The target is a DUF35 domain-containing protein from Nitrososphaeria.

Target sequence: MILFDIIINYAEKGILLTTFCFSCKIHIWPPNRYCKFCFNKTGFRKINRKGILLEKSFSNLPDLVGYYGIGEFSGIRLIGSVDQSVLPYDRIRISQVGVKNNKLDLEFSKIEVKRLK

Starting nanobody, numbered sequentially along the chain: EVQLLESGGGLVQAGDSLRLSCAASGRTSFTDFMGWFRQAPGKEREFVAAIIWSSGSTYYADSVKGRFTISRDNAKNTVYLQMNSLKPEDTAIYYCAAFIKIDGELQRSSATVLYWGQGTQVTVSS

Computed backbone of the complex, before any changes:
């Protein structure tokens, strides 16, 4: 709980941290004090905010109405809100990092790649 | 929750010395560093000094190197900032700070501080 509380504290400031194994060079999510592969203590690392949308669905839950997706960023999967027009396997970024009801509240937006002649 | 309480500020003349103290209470197992930031009127908070709690390794802003010394007392959960050869430009509110490594490094930005103290005023007159 203390570990996730630190991540929430930074998310309130717009900073998304993960736990990271510096020996294996992998992000660990959900947050964990120890790496599951080498058992070394993890540190904190900012995640690359660019990734790929894997799945999208619509939610009718109260306070959570809208489109949500699973995005993959540096080998971990995160849930965030998306616009209806973003499709699976589009390139995305984490455009907003926040906290709602003591949980991460992420927003994903499409990275526009324009093809010119 | 960590609580940080600063003391030792005051009004002094240029060339004088002051020693600031910051006592930490609460759970500190999650912080790697304790240190000091300062904020002059009309400016943003800037890094002054930090010490790694476990090893005692120290870090300083260029503007204070050779004049300021950070130290710790593990038994009292307290860090100190000895400020020598004070100049009028050292006038600021000094904030004790507790923070973590991010990306394996000390982050010198006030935006990455986990906990702040309430601040103590240091005024250096000419």
């Amino acid at each position: 709980m203390i570990l996730f509380d630190i991540i929430i504290n930074y998310a309130e400031k717009g900073i998304l941290l993960t736990t990271f194994c510096f020996s294996c060079k992998i992000h660990i999510w959900p947050p964990n004090r120890y790496c599951k592969f080498c058992f070394n203590k993890t540190g904190f690392r900012k995640i690359n905010r660019k990734g790929i949308l894997l799945e999208k669905s619509f939610s009718n839950l109260p306070d959570l109405v809208g489109y949500y997706g699973i995005g993959e960023f540096s080998g971990i999967r995160l849930i965030g809100s998306v616009d209806q027009s973003v499709l699976p396997y589009d390139r995305i970024r984490i455009s907003q990092v926040g906290v709602k009801n003591n949980k991460l509240d992420l927003e994903f937006s499409k990275i526009e790649v324009k093809r010119l002649k | 929750e960590v609580q940080l309480l600063e003391s030792g500020g005051g009004l002094v003349q240029a060339g004088d010395s002051l020693r600031l103290s910051c006592a930490a209470s609460g759970r500190t197992s999650f912080t790697d560093f304790m240190g000091w930031f300062r904020q002059a009127p009309g400016k943003e908070r800037e890094f002054v000094a930090a010490i790694i709690w476990s090893s005692g390794s120290t870090y300083y802003a260029d503007s204070v190197k050779g004049r300021f010394t950070i130290s710790r007392d593990n038994a009292k959960n307290t860090v100190y900032l000895q400020m020598n050869s004070l100049k009028p430009e050292d006038t600021a509110i000094y904030y004790c700070a507790a923070f973590i490594k991010i990306d394996g490094e000390l982050q010198r930005s006030s935006a990455t501080v986990l906990y702040w103290g309430q601040g103590t005023q240091v005024t250096v007159s000419s």

Every structure and binding outcome here is computed; none has been measured.

## Mutant 1: positions 103 and 111

The nanobody takes two CDR3 replacements, p.Asp103Ile and p.Ala111Glu. Asp103 hydrogen-bonds to the backbone of target Phe44 and Lys46, while Ala111 only grazes target Lys13 and Ile15. The mutant ranks worse and finds no reliable pose. An isoleucine side chain cannot hydrogen-bond, which may matter, but the two effects cannot be separated here.

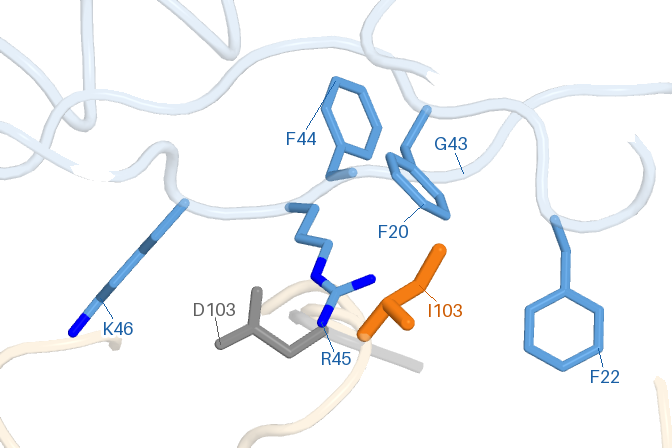
The p.Asp103Ile site, old side chain gray and new orange, with target residues including Phe44, Arg45 and Lys46 in blue. Throughout, dashed lines are the polar contacts of just the one model drawn; the text follows the consensus of the predictions, so the two can differ.

## Mutant 2: positions 100 and 102

Next come p.Ile100Leu and p.Ile102Leu. Ile100 rests against target Tyr10 and Phe44, and Ile102 against target Tyr10, Leu17 and Lys46. The result is a large predicted loss, with no dependable pose. Leucine is similarly hydrophobic but branches farther from the backbone, so shape probably matters at one or both positions.

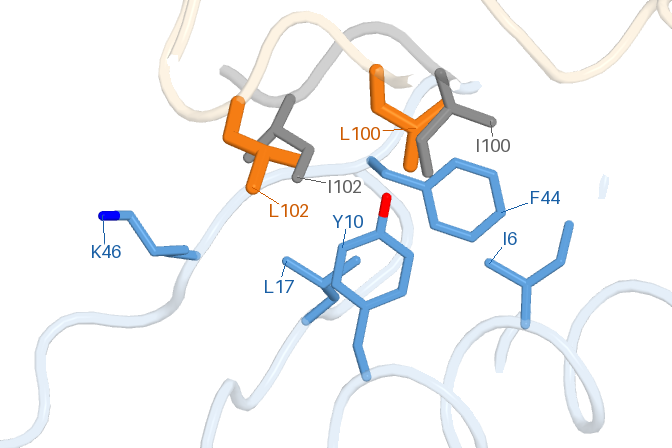
Replacements p.Ile100Leu and p.Ile102Leu beside target Tyr10, Leu17 and Phe44.

## Mutant 3: position 111

Alone, p.Ala111Ile enlarges the residue that skims target Lys13 and Ile15. This is a far poorer predicted binder, again without a settled pose. A bulky β-branched side chain may disturb the loop, though there are no contacts to confirm it.

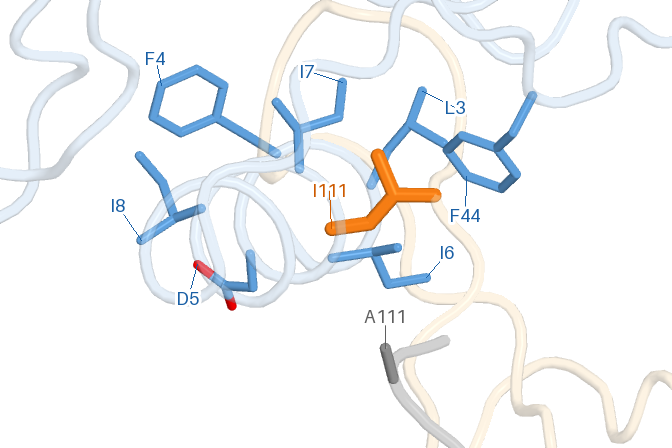
The p.Ala111Ile mutant laid onto the earlier pose, with target Leu3 through Ile8 and Phe44.

## Mutant 4: positions 108 and 111

Here p.Ala111Glu is paired with p.Arg108Lys. Ala111 lies at the edge of the interface, and Arg108 has no consistent target contact. The pair is predicted to improve binding and becomes the incumbent. Lys108 stays clear of the target and Glu111 only brushes target Lys13 and Ile15, so contacts do not explain the gain. Glutamate is acceptable in this setting, which casts suspicion on Ile103 in the first mutant.

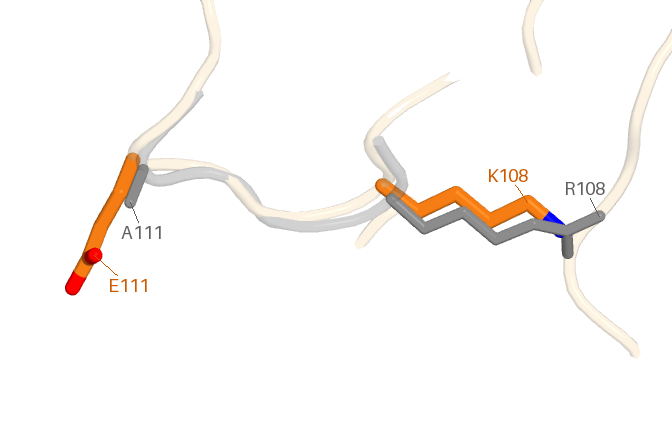
Replacements p.Ala111Glu and p.Arg108Lys, with no target residue near enough to draw.

## Mutant 5: position 112

The replacement p.Thr112Tyr changes a residue whose backbone hydrogen-bonds to target Tyr10. It brings a predicted gain and is carried forward. Tyr112 keeps that bond, leans on target Ile15 and hydrogen-bonds to target Lys46. That lysine also trades its contact with nanobody Ile102 for a salt bridge with nanobody Asp103. Tyrosine probably suits the site because its ring covers a hydrophobic side chain while its hydroxyl reaches a polar one.

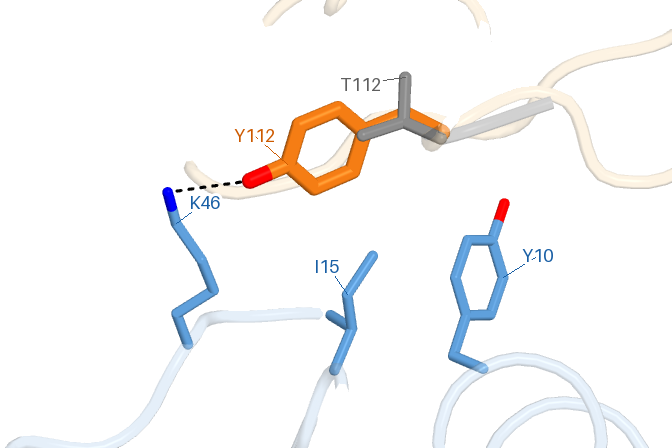
The p.Thr112Tyr site with target Tyr10, Ile15 and Lys46.

## Mutant 6: positions 103 and 112

Both p.Asp103Asn and p.Tyr112Met alter partners of target Lys46. Asp103 also contacts target Phe44 and Arg45, and Tyr112 target Tyr10 and Ile15. The mutant is predicted to bind worse. Asn103 preserves the bonds to the target backbone and Met112 still covers Ile15, but the salt bridge and the tyrosine's bond to Lys46 are gone. Either loss could be responsible.

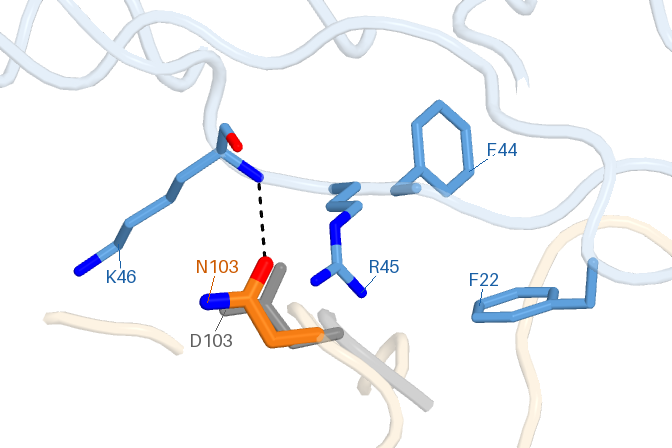
The p.Asp103Asn site with target Phe44, Arg45 and Lys46.

## Mutant 7: positions 103 and 112

The same two partners of target Lys46 now receive p.Asp103Leu and p.Tyr112Met. This mutant ranks far worse than the incumbent. Leu103 touches target Phe20 and Arg45 and keeps the main-chain bond to Phe44, but loses both the salt bridge and the bond to the Lys46 backbone. Met112 slips off target Ile15, and new packing by nanobody Phe30 and Glu105 does not compensate. Only position 103 differs from the previous mutant, suggesting that a polar group there is valuable even when uncharged.

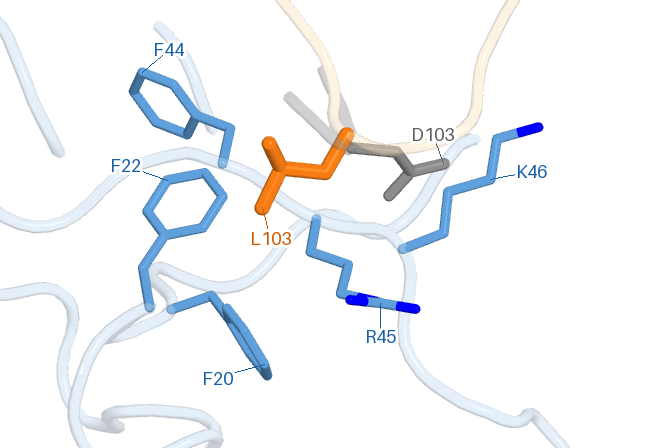
The p.Asp103Leu site with target Phe20, Phe44, Arg45 and Lys46.

## Mutant 8: position 100

With p.Ile100Asn, a polar amide replaces the side chain lying against target Tyr10 and Phe44. The change is predicted to impair binding. Asn100 hardly reaches either ring, and the salt bridge from nanobody Asp103 disappears, although nanobody Tyr115 gains a hydrogen bond to target Asn9. This aromatic patch seems to need hydrophobic cover.

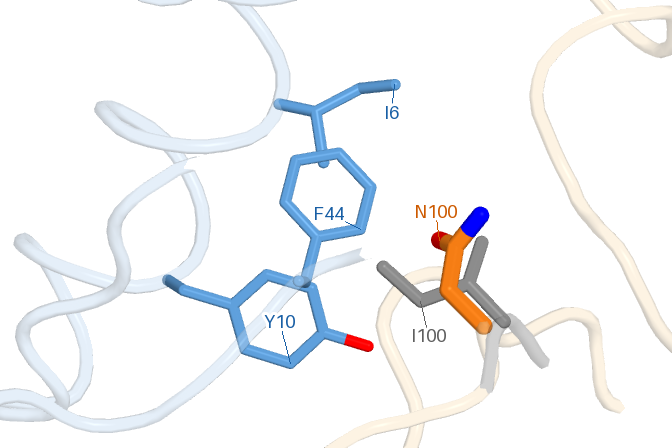
The p.Ile100Asn site with target Ile6, Tyr10 and Phe44.

## Mutant 9: position 27

In CDR1, p.Arg27Phe replaces an arginine that lies against target Ile2. The mutant is a poorer predicted binder. Phe27 makes no lasting target contact, though nanobody Phe30 picks up target Leu3. Perhaps the long, flexible arginine reaches where a rigid ring cannot.

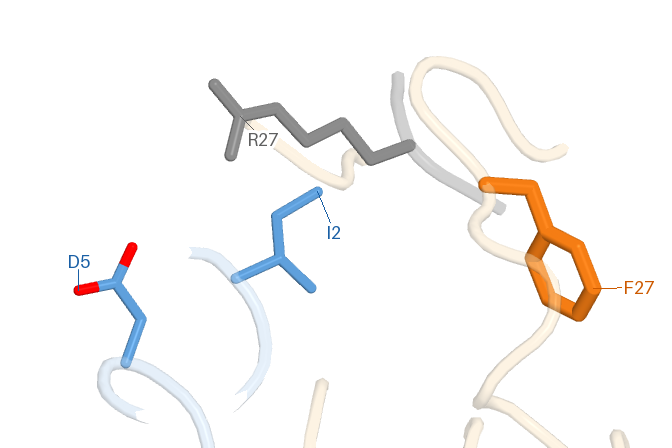
The p.Arg27Phe site with target Ile2 and Asp5.

## Mutant 10: positions 31 and 99

The replacements p.Thr31Ile in CDR1 and p.Phe99Met in CDR3 alter residues that make no steady contact with the target. Together they rank better, giving a new incumbent. Neither new side chain engages the target, so any effect is presumably indirect, perhaps on loop shape, and neither can be credited alone.

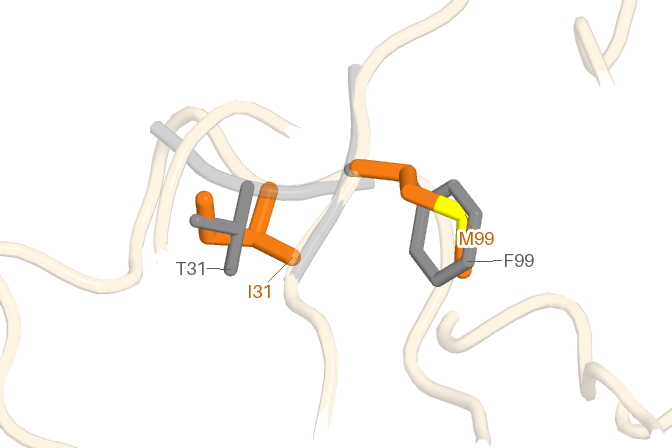
Replacements p.Thr31Ile and p.Phe99Met, with no target residue near enough to draw.

## Mutant 11: position 33

The replacement p.Phe33Tyr adds a hydroxyl to a CDR1 residue with no regular target contact. The outcome is a predicted loss. Tyr33 also stays off the target, leaving the result unexplained by contacts.

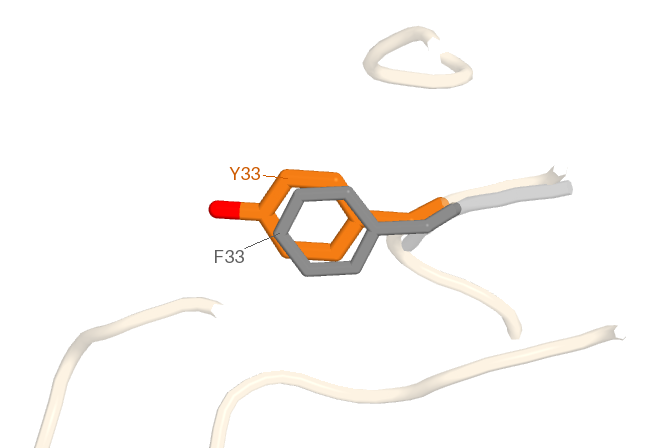
The p.Phe33Tyr site, with no target residue near enough to draw.

## Mutant 12: positions 103 and 104

This mutant combines p.Asp103Leu with p.Gly104Trp. Asp103 engages target Phe44, Arg45 and Lys46, while Gly104 grazes target Phe22 and Phe44. It is predicted to bind far worse, and no convincing pose emerges. Leucine removes the side chain's polar bonds, and tryptophan may crowd the site or restrict the backbone; their shares are unknown.

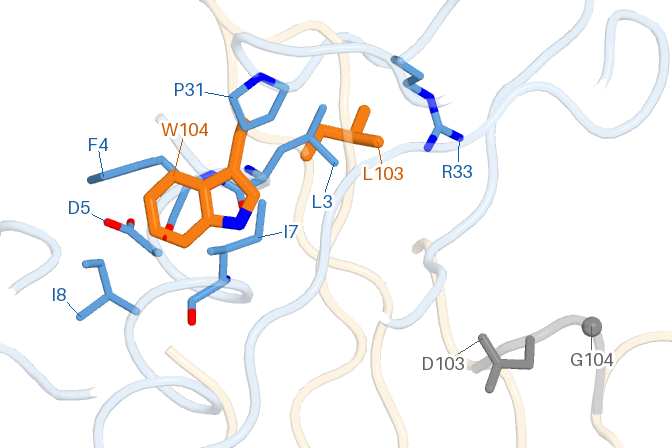
The p.Asp103Leu and p.Gly104Trp mutant laid onto the earlier pose, with target Leu3, Phe4, Ile7 and Arg33.

## Mutant 13: positions 101 and 112

Two arginines enter through p.Lys101Arg and p.Tyr112Arg. Lys101 just reaches target Phe44, while Tyr112 bonds to target Tyr10 and Lys46 and now lies against both Ile15 and Lys46. The pair is predicted to impair binding severely. Arg101 remains peripheral. Arg112 keeps the Tyr10 and Ile15 contacts but puts a positive charge beside Lys46, and nanobody Glu111 loses a contact with Ile15. Repulsion in place of a hydrogen bond is the likeliest cause, though it is not tested alone.

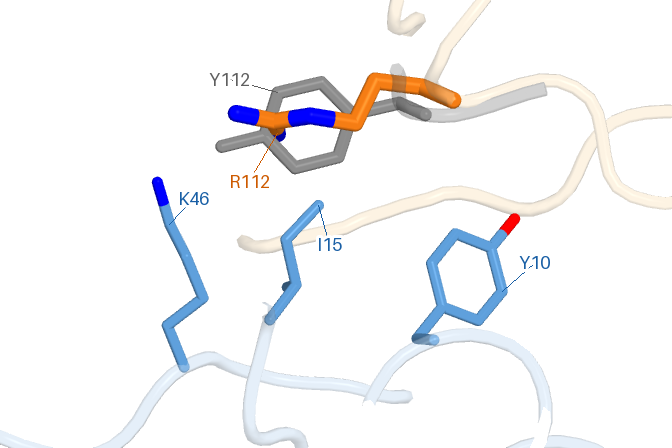
The p.Tyr112Arg site with target Tyr10, Ile15 and Lys46.

## Mutant 14: position 113

Val113, which hydrogen-bonds through its backbone to target Lys13, is changed by p.Val113Pro. A large predicted loss follows, with no trustworthy pose. Proline lacks an amide hydrogen and constrains the main chain, so it may disrupt the backbone bonding along this stretch.

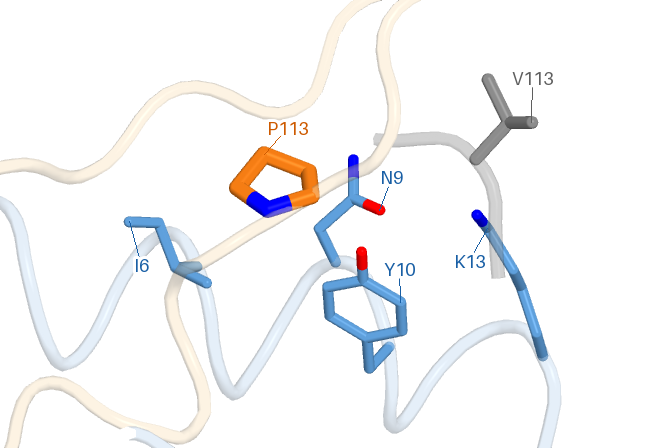
The p.Val113Pro mutant laid onto the earlier pose, with target Asn9, Tyr10 and Lys13.

## Mutant 15: positions 33 and 112

Here p.Phe33Tyr, away from the target, accompanies p.Tyr112Thr, which replaces the ring spanning target Ile15 and Lys46. The mutant ranks far worse. Thr112 retains only the backbone bond to target Tyr10. Nanobody Ile102 regains Lys46, but the Asp103 salt bridge and Glu111's contact with Ile15 go. Since p.Phe33Tyr alone costs less, the tyrosine at 112 appears to matter, perhaps by holding Lys46 near the aspartate.

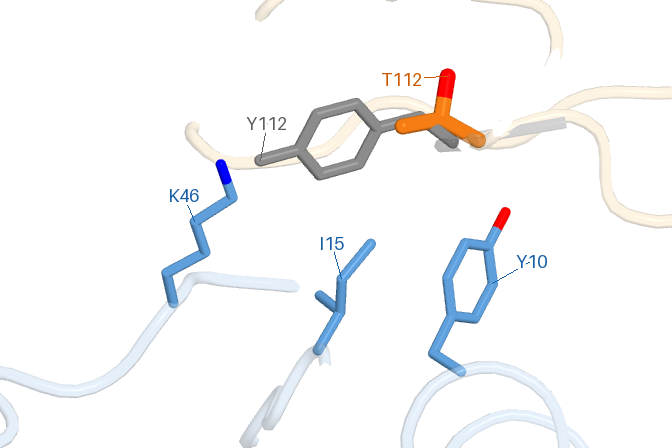
The p.Tyr112Thr site with target Tyr10, Ile15 and Lys46.

## Mutant 16: positions 102 and 111

The replacements are p.Ile102Pro and p.Glu111Lys. Ile102 sits on target Tyr10 and Leu17; in the incumbent, Glu111 touches target Ile15 and bonds through its backbone to target Lys13. This is a much poorer predicted binder. Pro102 leaves Tyr10 and only skims target Leu17 and Phe44, while Lys111 keeps Ile15 but loses the Lys13 bond. Weaker packing and a charge reversal near a lysine could both contribute.

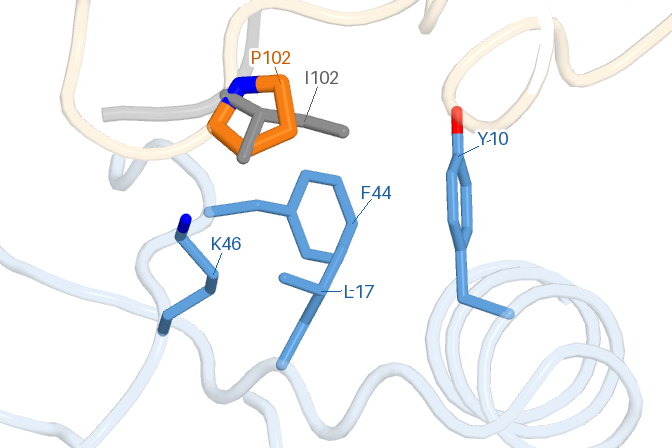
The p.Ile102Pro site with target Tyr10, Leu17, Phe44 and Lys46.

## Mutant 17: position 113

The replacement p.Val113Ile adds one carbon to the residue whose backbone bonds to target Lys13. The mutant is predicted to bind worse. That bond survives, but nanobody Glu111 no longer rests on target Ile15, nor Tyr112 on target Lys46. The extra bulk may nudge the loop without adding a contact of its own.

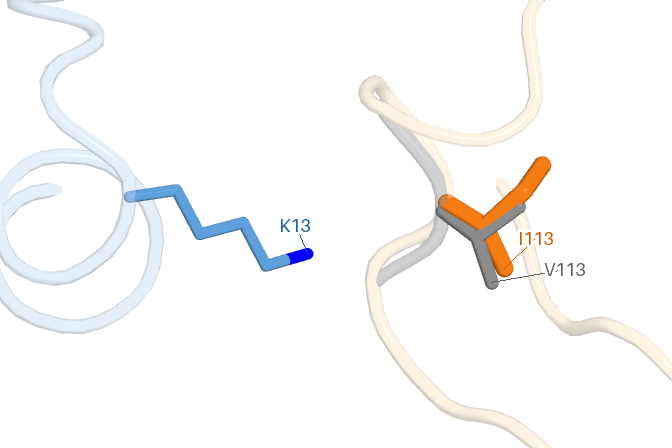
The p.Val113Ile site with target Lys13.

## What the predictions favor

The best design is mutant 10, carrying p.Thr31Ile, p.Phe99Met, p.Arg108Lys, p.Ala111Glu and p.Thr112Tyr. It ranks far better than the start, with a moderately confident predicted interface.

Final sequence: EVQLLESGGGLVQAGDSLRLSCAASGRTSFIDFMGWFRQAPGKEREFVAAIIWSSGSTYYADSVKGRFTISRDNAKNTVYLQMNSLKPEDTAIYYCAAMIKIDGELQKSSEYVLYWGQGTQVTVSS

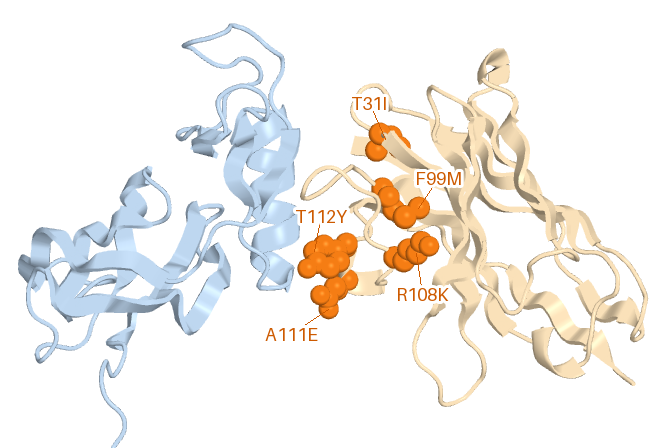
The final complex, target pale blue and nanobody pale orange, with side chains that differ from the start as orange spheres.

The predictions favor a CDR3 that covers the target's hydrophobic patch and offers polar partners to its Lys46. Isoleucines at nanobody positions 100 and 102 suit target Tyr10, Leu17 and Phe44. Position 103 favors aspartate, which bonds to the target backbone and pairs with Lys46. Position 112 favors tyrosine, which covers target Ile15 and also bonds to Lys46. The backbone of nanobody Glu111, Tyr112 and Val113 holds target Lys13 and Tyr10. Nanobody Phe30, on target Ile2, Ile6 and Arg33, and Leu114, on target Ile6, Asn9 and Tyr10, complete the interface, though neither is varied.

The predictions argue against a polar residue at 100, a hydrophobic one at 103, isoleucine at 111, proline or extra bulk at 113, phenylalanine at 27 and tyrosine at 33. On the evidence of paired replacements, they also disfavor reshaping the two isoleucines and placing positive charge near target Lys13 or Lys46.